Single edits to a nanobody modelled against a RelE/ParE family toxin

The target is a RelE/ParE family toxin from a type II toxin-antitoxin system of Nitrososphaerota, and the sequence used may be one domain of the protein. The site combines an N-terminal strand with neighbouring helices, and the binder is a 125-residue nanobody.

Target sequence: MNEVKGGLKFMRFFGSLQKSDRFYKEIDSIPETVRDNPQIGDRIQYERIPKCYIAVYGIPNLFRVELSRGWRLVYSLTGKQDQKTIYILEIFDHKDYERRFRY

Starting nanobody: QVQLVESGGGLVQTGGSLRLSCAASGRTSRLAAMGWFRQAPGKEREFVSSIDLYNGKTFYANSVKGRFTISRDNAKNTVYLQMNSLKAEDTAVYYCAASRFSLDFPEVPEGYAYWGQGTQVTVSS

In silico complex, binder last:
């Protein structure tokens, strides 16, 4: 049984949205989606993972999901094949994402 | 969506007991956590207790440990808060809350996407 957790930055942003907003509803569907299919996001090459994620979270990988309005959500996967933990770390608009993930 | 309906509130004397219920309806099979918050007049909403619906772990605010017990009935999509040894300072509106996430910080209200309308608990001396 897969588990989905949200980091504080993500949860504070999510909590700031109005529940009637279509964007809120889109994000609210993500836990179920990634729980059912943990590899639905695009895997970010290890070399391109910002050092802050490795240093702070100790994550082995990072995945990205594209959302409406040019926003992106990032999560990490840990655990065994049939018992993964999905940790949703942050969500960014297009500009903040490009700044964080300079390529 | 998910709707949460609380029940079981009321007036009780100090030292008494109440059992609150929160029934979830709608798309409830994907809820990962449920919990209780309370708000007294003129105060901010405060965390009371929560339960992770997948692993059964429970969490309690220090002010209620040993007196309150959270439990669940996943077959009926219902969580309960058994409140014993009630004190005047327990007087508040009690809100049920739910999340689609397992919560590292269940005391943070921003982690919960769904909220009930609240049930009044009044503890008279």
């Amino acid at each position: 049984m897969n588990e989905v957790k949200g980091g504080l930055k993500f949860m504070r942003f999510f909590g700031s949205l109005q529940k009637s907003d279509r964007f809120y509803k889109e994000i609210d569907s993500i836990p179920e989606t990634v729980r059912d299919n943990p590899q639905i996001g695009d895997r970010i090459q290890y070399e391109r993972i910002p050092k802050c994620y490795i240093a702070v979270y100790g994550i082995p990988n990072l995945f990205r999901v594209e959302l409406s309005r040019g926003w992106r959500l990032v999560y990490s996967l840990t655990g065994k094949q049939d018992q993964k933990t999905i940790y949703i770390l942050e969500i960014f608009d297009h500009k903040d994402y490009e700044r964080r993930f300079r390529y | 969506q998910v709707q949460l309906v609380e029940s079981g509130g009321g007036l009780v004397q100090t030292g008494g007991s109440l059992r609150l219920s929160c029934a979830a309806s709608g798309r409830t099979s994907r809820l990962a956590a449920m919990g209780w918050f309370r708000q007294a007049p003129g105060k901010e909403r405060e965390f009371v207790s929560s339960i992770d619906l997948y692993n059964g772990k429970t969490f309690y605010a220090n002010s209620v440990k040993g007196r309150f017990t959270i439990s669940r009935d996943n077959a009926k999509n219902t969580v309960y808060l058994q409140m014993n040894s009630l004190k005047a300072e327990d007087t508040a509106v009690y809100y049920c809350a739910a999340s689609r996430f397992s919560l590292d910080f269940p005391e943070v209200p921003e982690g919960y996407a769904y909220w009930g309308q609240g049930t009044q608990v009044t503890v008279s001396s």

All structures and effects reported here come from computation, not measurement. Residues are numbered sequentially along each chain, not by an antibody scheme. On the target, the site includes strand residues E3 to G6, Y87 and I88, a helical stretch from L8 to F14, loop residue K19, and helical residues D28, P31, E32 and R35. Each mutant is compared with the parent sequence, the best design up to that point.

R100V changes a CDR3 arginine that lies against target D28 and P31, forms a salt bridge with D28 and hydrogen bonds through its backbone to R35. The predicted effect is neutral, and the parent sequence stays. Valine cannot form the salt bridge, but the mutant's pose is too uncertain to show why this costs so little.

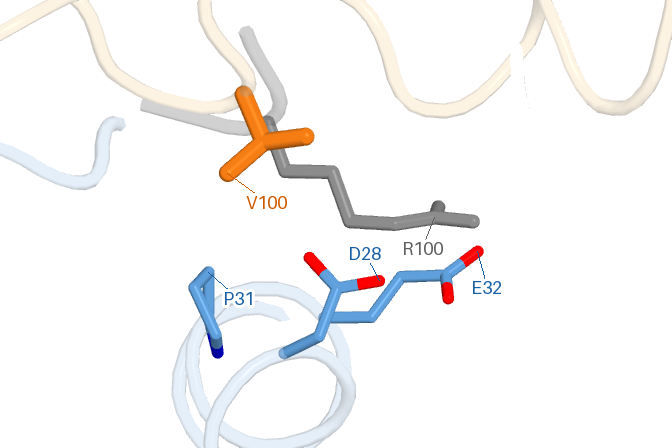
R100V beside target D28, P31 and E32, with the old side chain in gray, the new one in orange and target residues in blue. Here and below, any dashes link polar atoms that lie close in one sampled model; the text counts only contacts that most of the models share.

In CDR1, R27K replaces an arginine paired with target E32. The prediction is essentially unchanged, so the edit is not kept. The lysine finds no stable partner, while binder R100 gains a hydrogen bond to the D28 backbone and loses contact with P31. The pairing of R27 with E32 appears dispensable here.

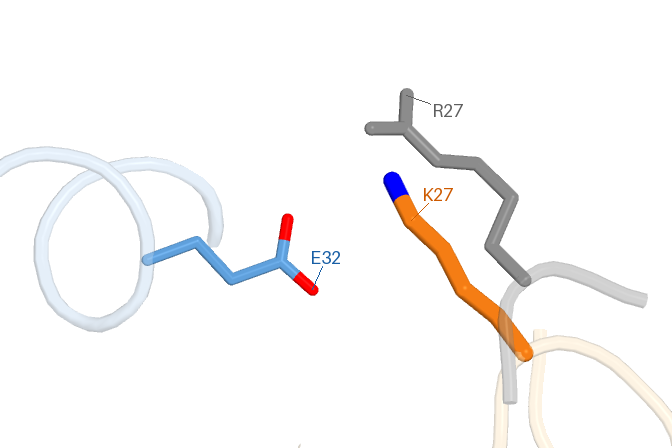
R27K with target E32.

D104H alters a CDR3 aspartate that forms a salt bridge with target K5 and a hydrogen bond with Y87. Its predicted effect is negative. No reliable pose emerges, though a bulkier ring without the negative charge may fit poorly between these partners.

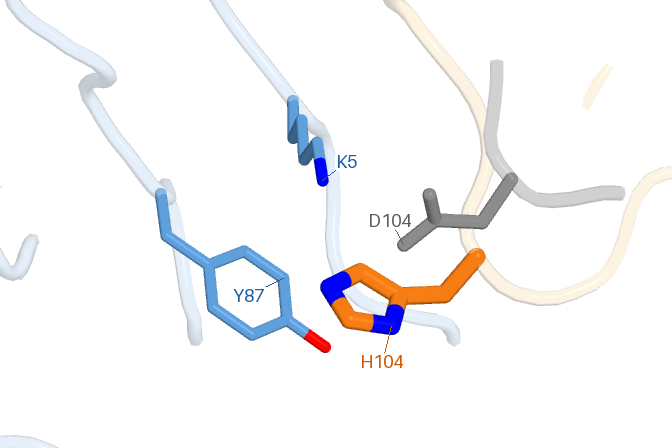
D104H with target K5 and Y87.

R100F puts an aromatic ring in place of the arginine that meets target D28, P31 and R35. The predicted effect is negative, and the binder's placement is uncertain. Since valine also removes the charge without a clear penalty, the ring's bulk or shape may be responsible.

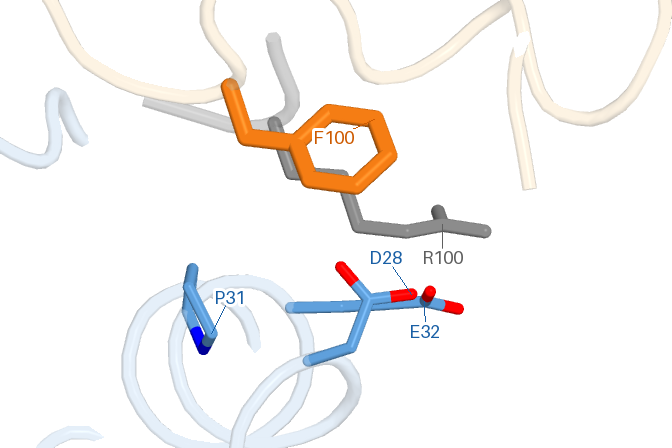
R100F with target D28, P31 and E32.

F101Q edits the CDR3 phenylalanine that sits among target V4, K5, G6, F10, M11, F14, P31 and I88. Here the effect is predicted to be negative. The mutant has no dependable pose, but a polar amide is probably a poor occupant of this largely hydrophobic pocket.

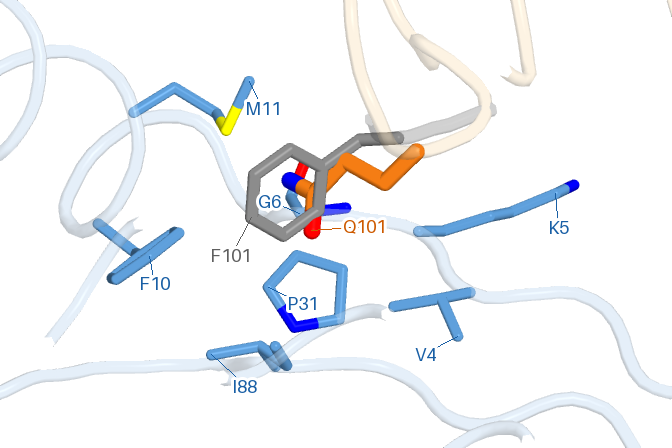
F101Q laid onto the parent's pose, with target V4, K5, G6, F10, M11, P31 and I88.

S102W replaces a CDR3 serine that touches and hydrogen bonds to target E3 and pairs backbone to backbone with V4. The predicted effect is negative, with no trustworthy pose. Tryptophan likely needs more room than this close approach to the target strand allows.

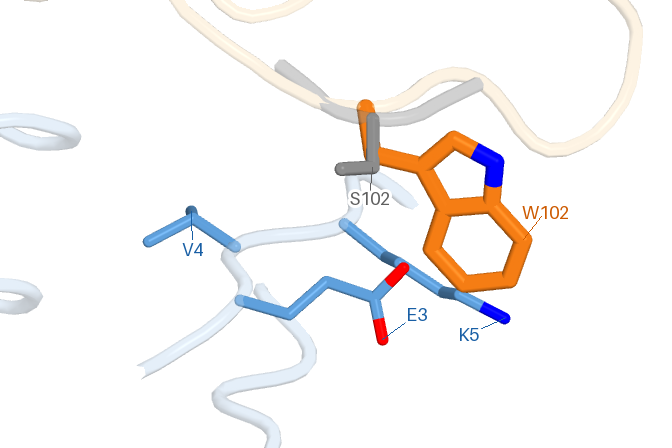
S102W laid onto the parent's pose, with target E3, V4 and K5.

R30S shortens a CDR1 arginine that rests on target E32 and forms a salt bridge with it. The predicted effect is positive, and the mutant becomes the parent sequence. Serine still touches E32. Elsewhere, binder R27 gains a salt bridge with D28, Q1 hydrogen bonds to the K19 backbone, and S102 shifts its packing from E3 to K5. A small residue may let CDR1 settle more comfortably, or spare it a positive charge near target R35.

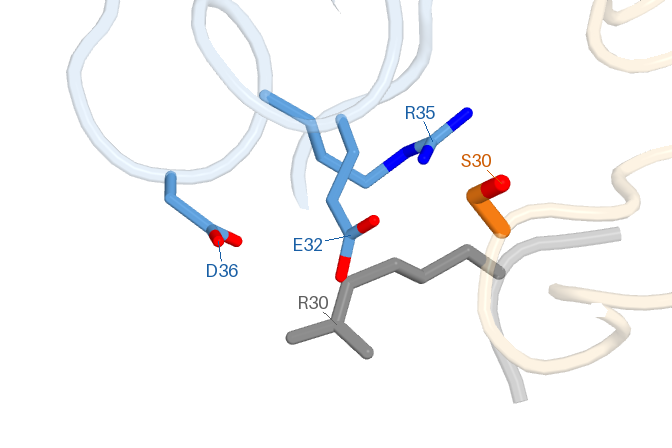
R30S with target E32, R35 and D36.

A113P changes a CDR3 alanine whose backbone hydrogen bonds to target K19. This edit has a positive predicted effect and is carried forward. Proline keeps that bond and packs against M11 and F14, while binder S102 regains contact with E3. The ring probably supplies nonpolar surface for the target helix and may also stiffen the loop.

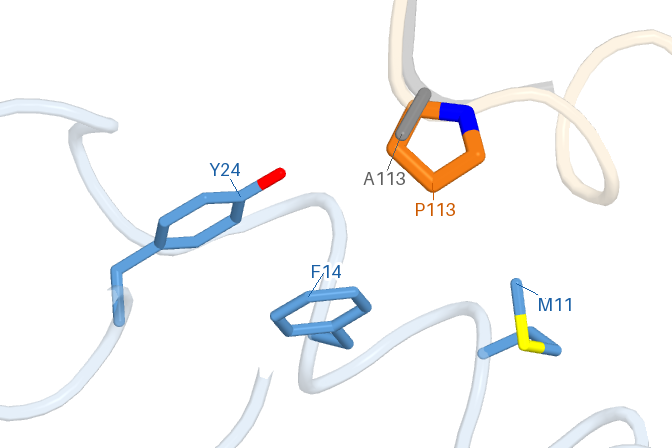
A113P with target M11, F14 and Y24.

D104R reverses the charge of the aspartate that lies against target K5 and pairs with it. The predicted effect is strongly negative. Arginine holds no consistent contact with the target, and repulsion from K5 is a likely cause.

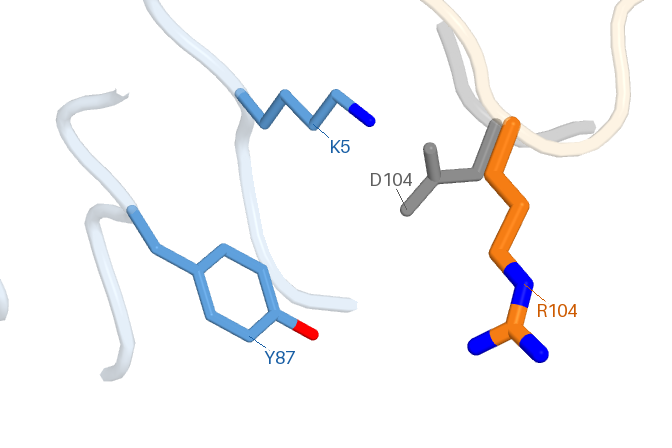
D104R with target K5 and Y87.

V108L lengthens a CDR3 valine that has no persistent contact with the target. The predicted effect is positive, and the edit joins R30S and A113P in the parent sequence. Leucine likewise makes no lasting contact, so the interface does not explain the gain.

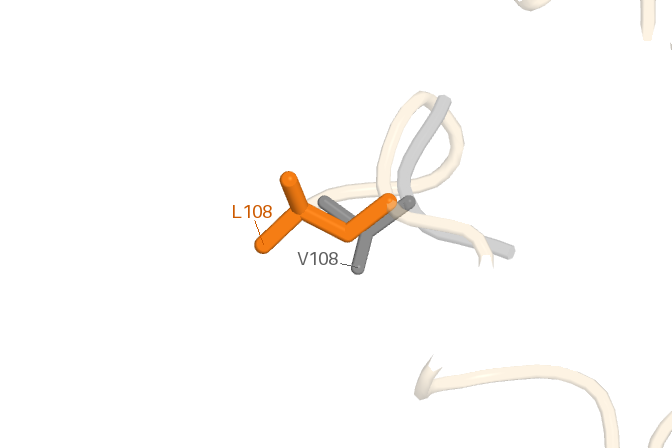
V108L, with no target residue close enough to be drawn.

G111A adds a methyl group to a CDR3 glycine that only grazes target M11. The prediction shows a negative effect. Alanine is just as marginal against M11, although new contacts appear between binder R100 and target R35, L108 and L8, and E110 and R12. These do not account for the loss, which may reflect a backbone shape easier for glycine to adopt.

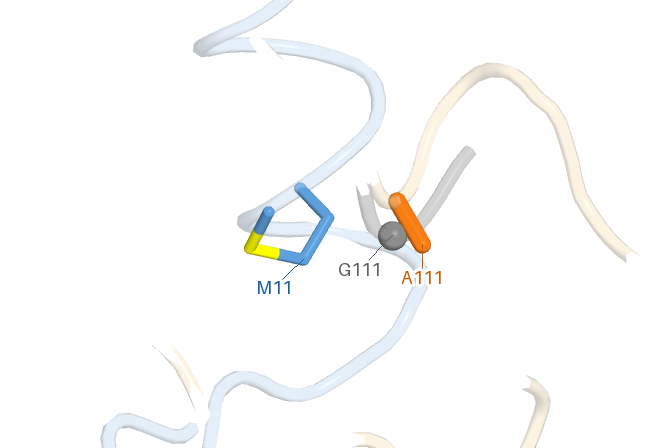
G111A with target M11.

R100H exchanges the arginine that packs against target D28 and P31 and forms a salt bridge with D28. The predicted effect is negative. Histidine reaches only P31, while binder F101 picks up I88. As with phenylalanine, a ring seems a poor substitute for the flexible, charged chain.

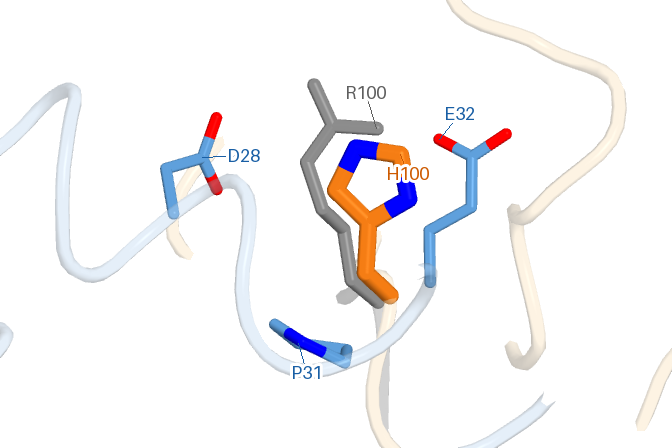
R100H with target D28, P31 and E32.

R100Y places tyrosine at the same position, where arginine contacts target D28 and P31. It too has a negative predicted effect. Tyrosine covers both residues and its backbone hydrogen bonds to R35, while binder L108 reaches L8 and Y114 packs and hydrogen bonds with Y24. The added contacts apparently do not make up for trading the salt bridge for a bulky ring.

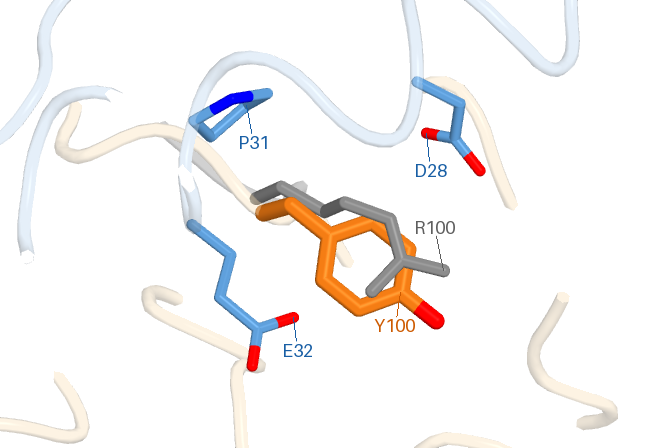
R100Y with target D28, P31 and E32.

F101M replaces the phenylalanine now surrounded by target V4, K5, G6, F10, M11, F14 and P31. The predicted effect is negative. Methionine keeps these contacts except F14. Binder Y54 gains E3 but loses a hydrogen bond to R35, and the packing of R100 on D28 and of D104 on K5 disappears. Hydrophobicity alone seems insufficient, and the broad ring probably fills the pocket better.

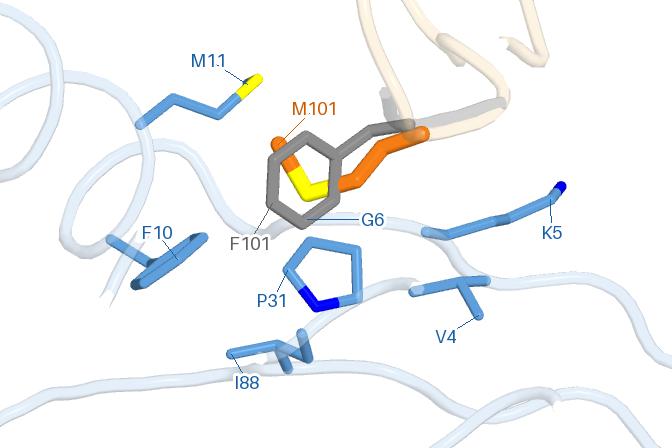
F101M with target V4, K5, G6, F10, M11, P31 and I88.

D104Q substitutes a neutral amide for the aspartate paired with target K5. The predicted effect is negligible, and the parent sequence is retained. Glutamine turns to Y87 for packing and a hydrogen bond, and binder L108 touches L8. These contacts may offset the lost salt bridge, which suggests that a negative charge is not essential here.

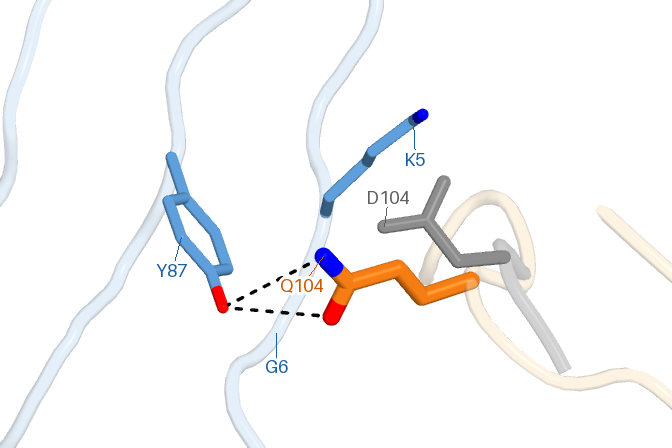
D104Q with target K5, G6 and Y87.

S99G removes the side chain of a CDR3 serine that just brushes target M11. A large negative effect is predicted. Glycine has no stable target contact, and the binder loses the hydrogen bonds from Q1 to K19 and Y54 to R35, along with the packing of D104 on K5. Y54 gains E3, and E110 pairs with R12. Such scattered changes suggest that serine helps hold the shape of CDR3, which glycine would loosen.

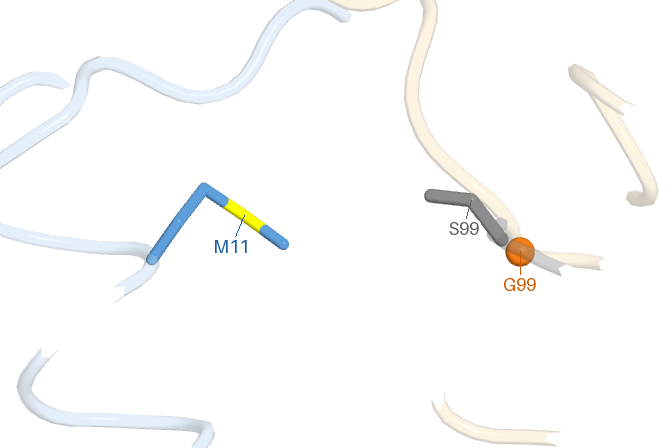
S99G with target M11.

In CDR2, D52N neutralizes an aspartate that sits near the like charge of target E3. The predicted effect is positive, and this mutant takes over as the parent sequence. Asparagine hydrogen bonds to E3, binder Y54 packs against N2 and E3, and F101 reaches I88. The hydrogen bonds from Q1 to K19 and Y54 to R35 are lost, as is the packing of S102 on K5. The gain most likely comes from turning a repulsion into a hydrogen bond with almost no change in size.

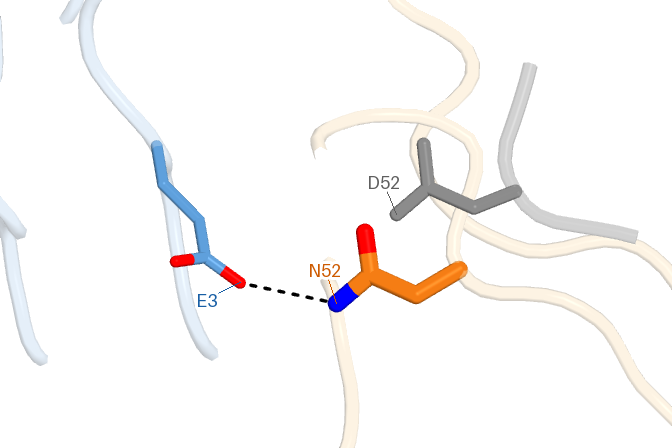
D52N with target E3.

P113S replaces the proline that rests on target F14 and hydrogen bonds through its backbone to K19. The predicted effect is strongly negative. Serine keeps the K19 bond but loses F14. Binder F101 loses I88, and S102, although it now touches K5, loses hydrogen bonds to the backbone of V4 and G6. Proline thus appears to provide both nonpolar packing and support for the rest of the loop.

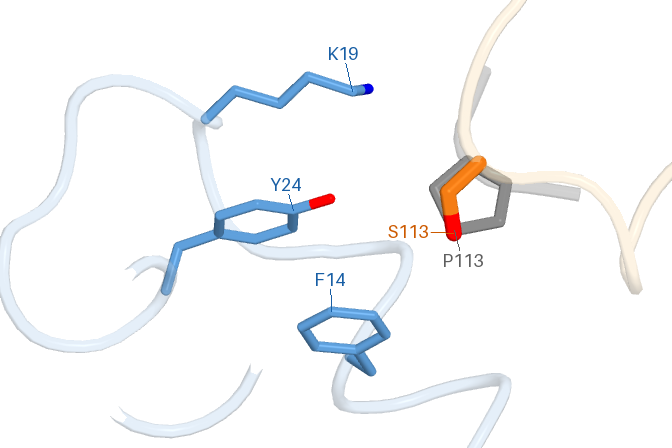
P113S with target F14, K19 and Y24.

G111A, now on the parent sequence carrying D52N, again changes the glycine at the fringe of target M11. Its predicted effect is again negative. Alanine also makes only glancing contact with M11, leaving loop geometry as a plausible but unconfirmed reason.

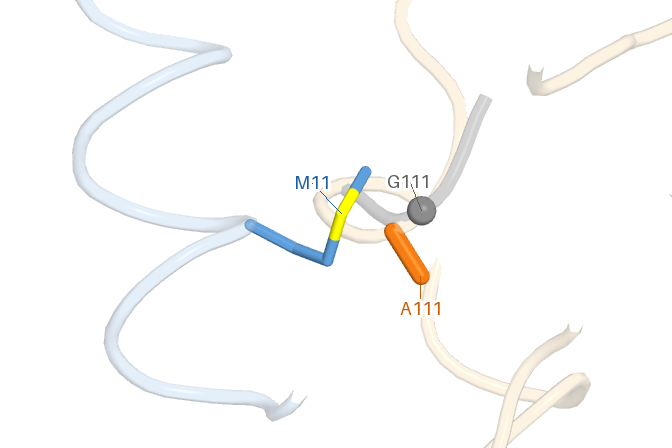
G111A in the D52N background, with target M11.

The best design overall is R30S/D52N/V108L/A113P. It is predicted to be far better than the starting nanobody, and its interface is modelled with confidence.

Final nanobody: QVQLVESGGGLVQTGGSLRLSCAASGRTSSLAAMGWFRQAPGKEREFVSSINLYNGKTFYANSVKGRFTISRDNAKNTVYLQMNSLKAEDTAVYYCAASRFSLDFPELPEGYPYWGQGTQVTVSS

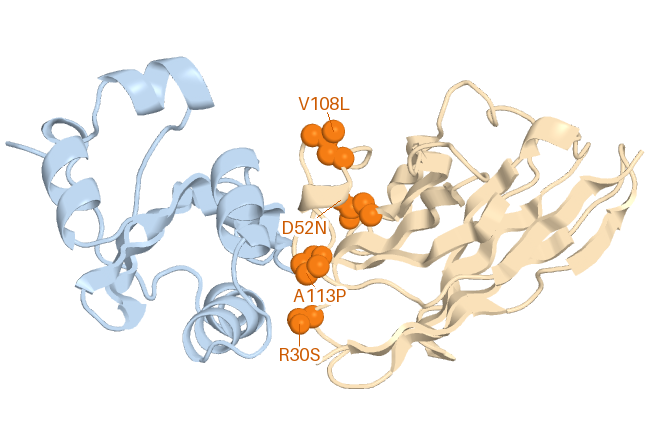
The whole final complex, with the target in pale blue, the binder in pale orange and the side chains that differ from the start as orange spheres.

The predictions favor a binder centred on CDR3, with phenylalanine at 101 filling the hydrophobic pocket between the target's strands and helices. Beside it, a small serine at 102 suits the close pairing with the V4 and G6 backbone, and proline at 113 suits F14. Serine at 99 and glycine at 111 are best retained, probably for loop shape, and leucine is preferred to valine at 108 for reasons the contacts leave open.

Around this core, the predictions favor a neutral hydrogen bond donor at binder position 52 facing target E3, a small polar residue at 30 facing E32, and aspartate or glutamine at 104 near K5 and Y87. Arginine suits 100 opposite D28, although valine is comparable in the starting background, with an uncertain pose. They disfavor rings at 100, glutamine or methionine at 101, a bulky side chain at 102, histidine at 104 and serine at 113, as well as like charges facing target E3 or K5.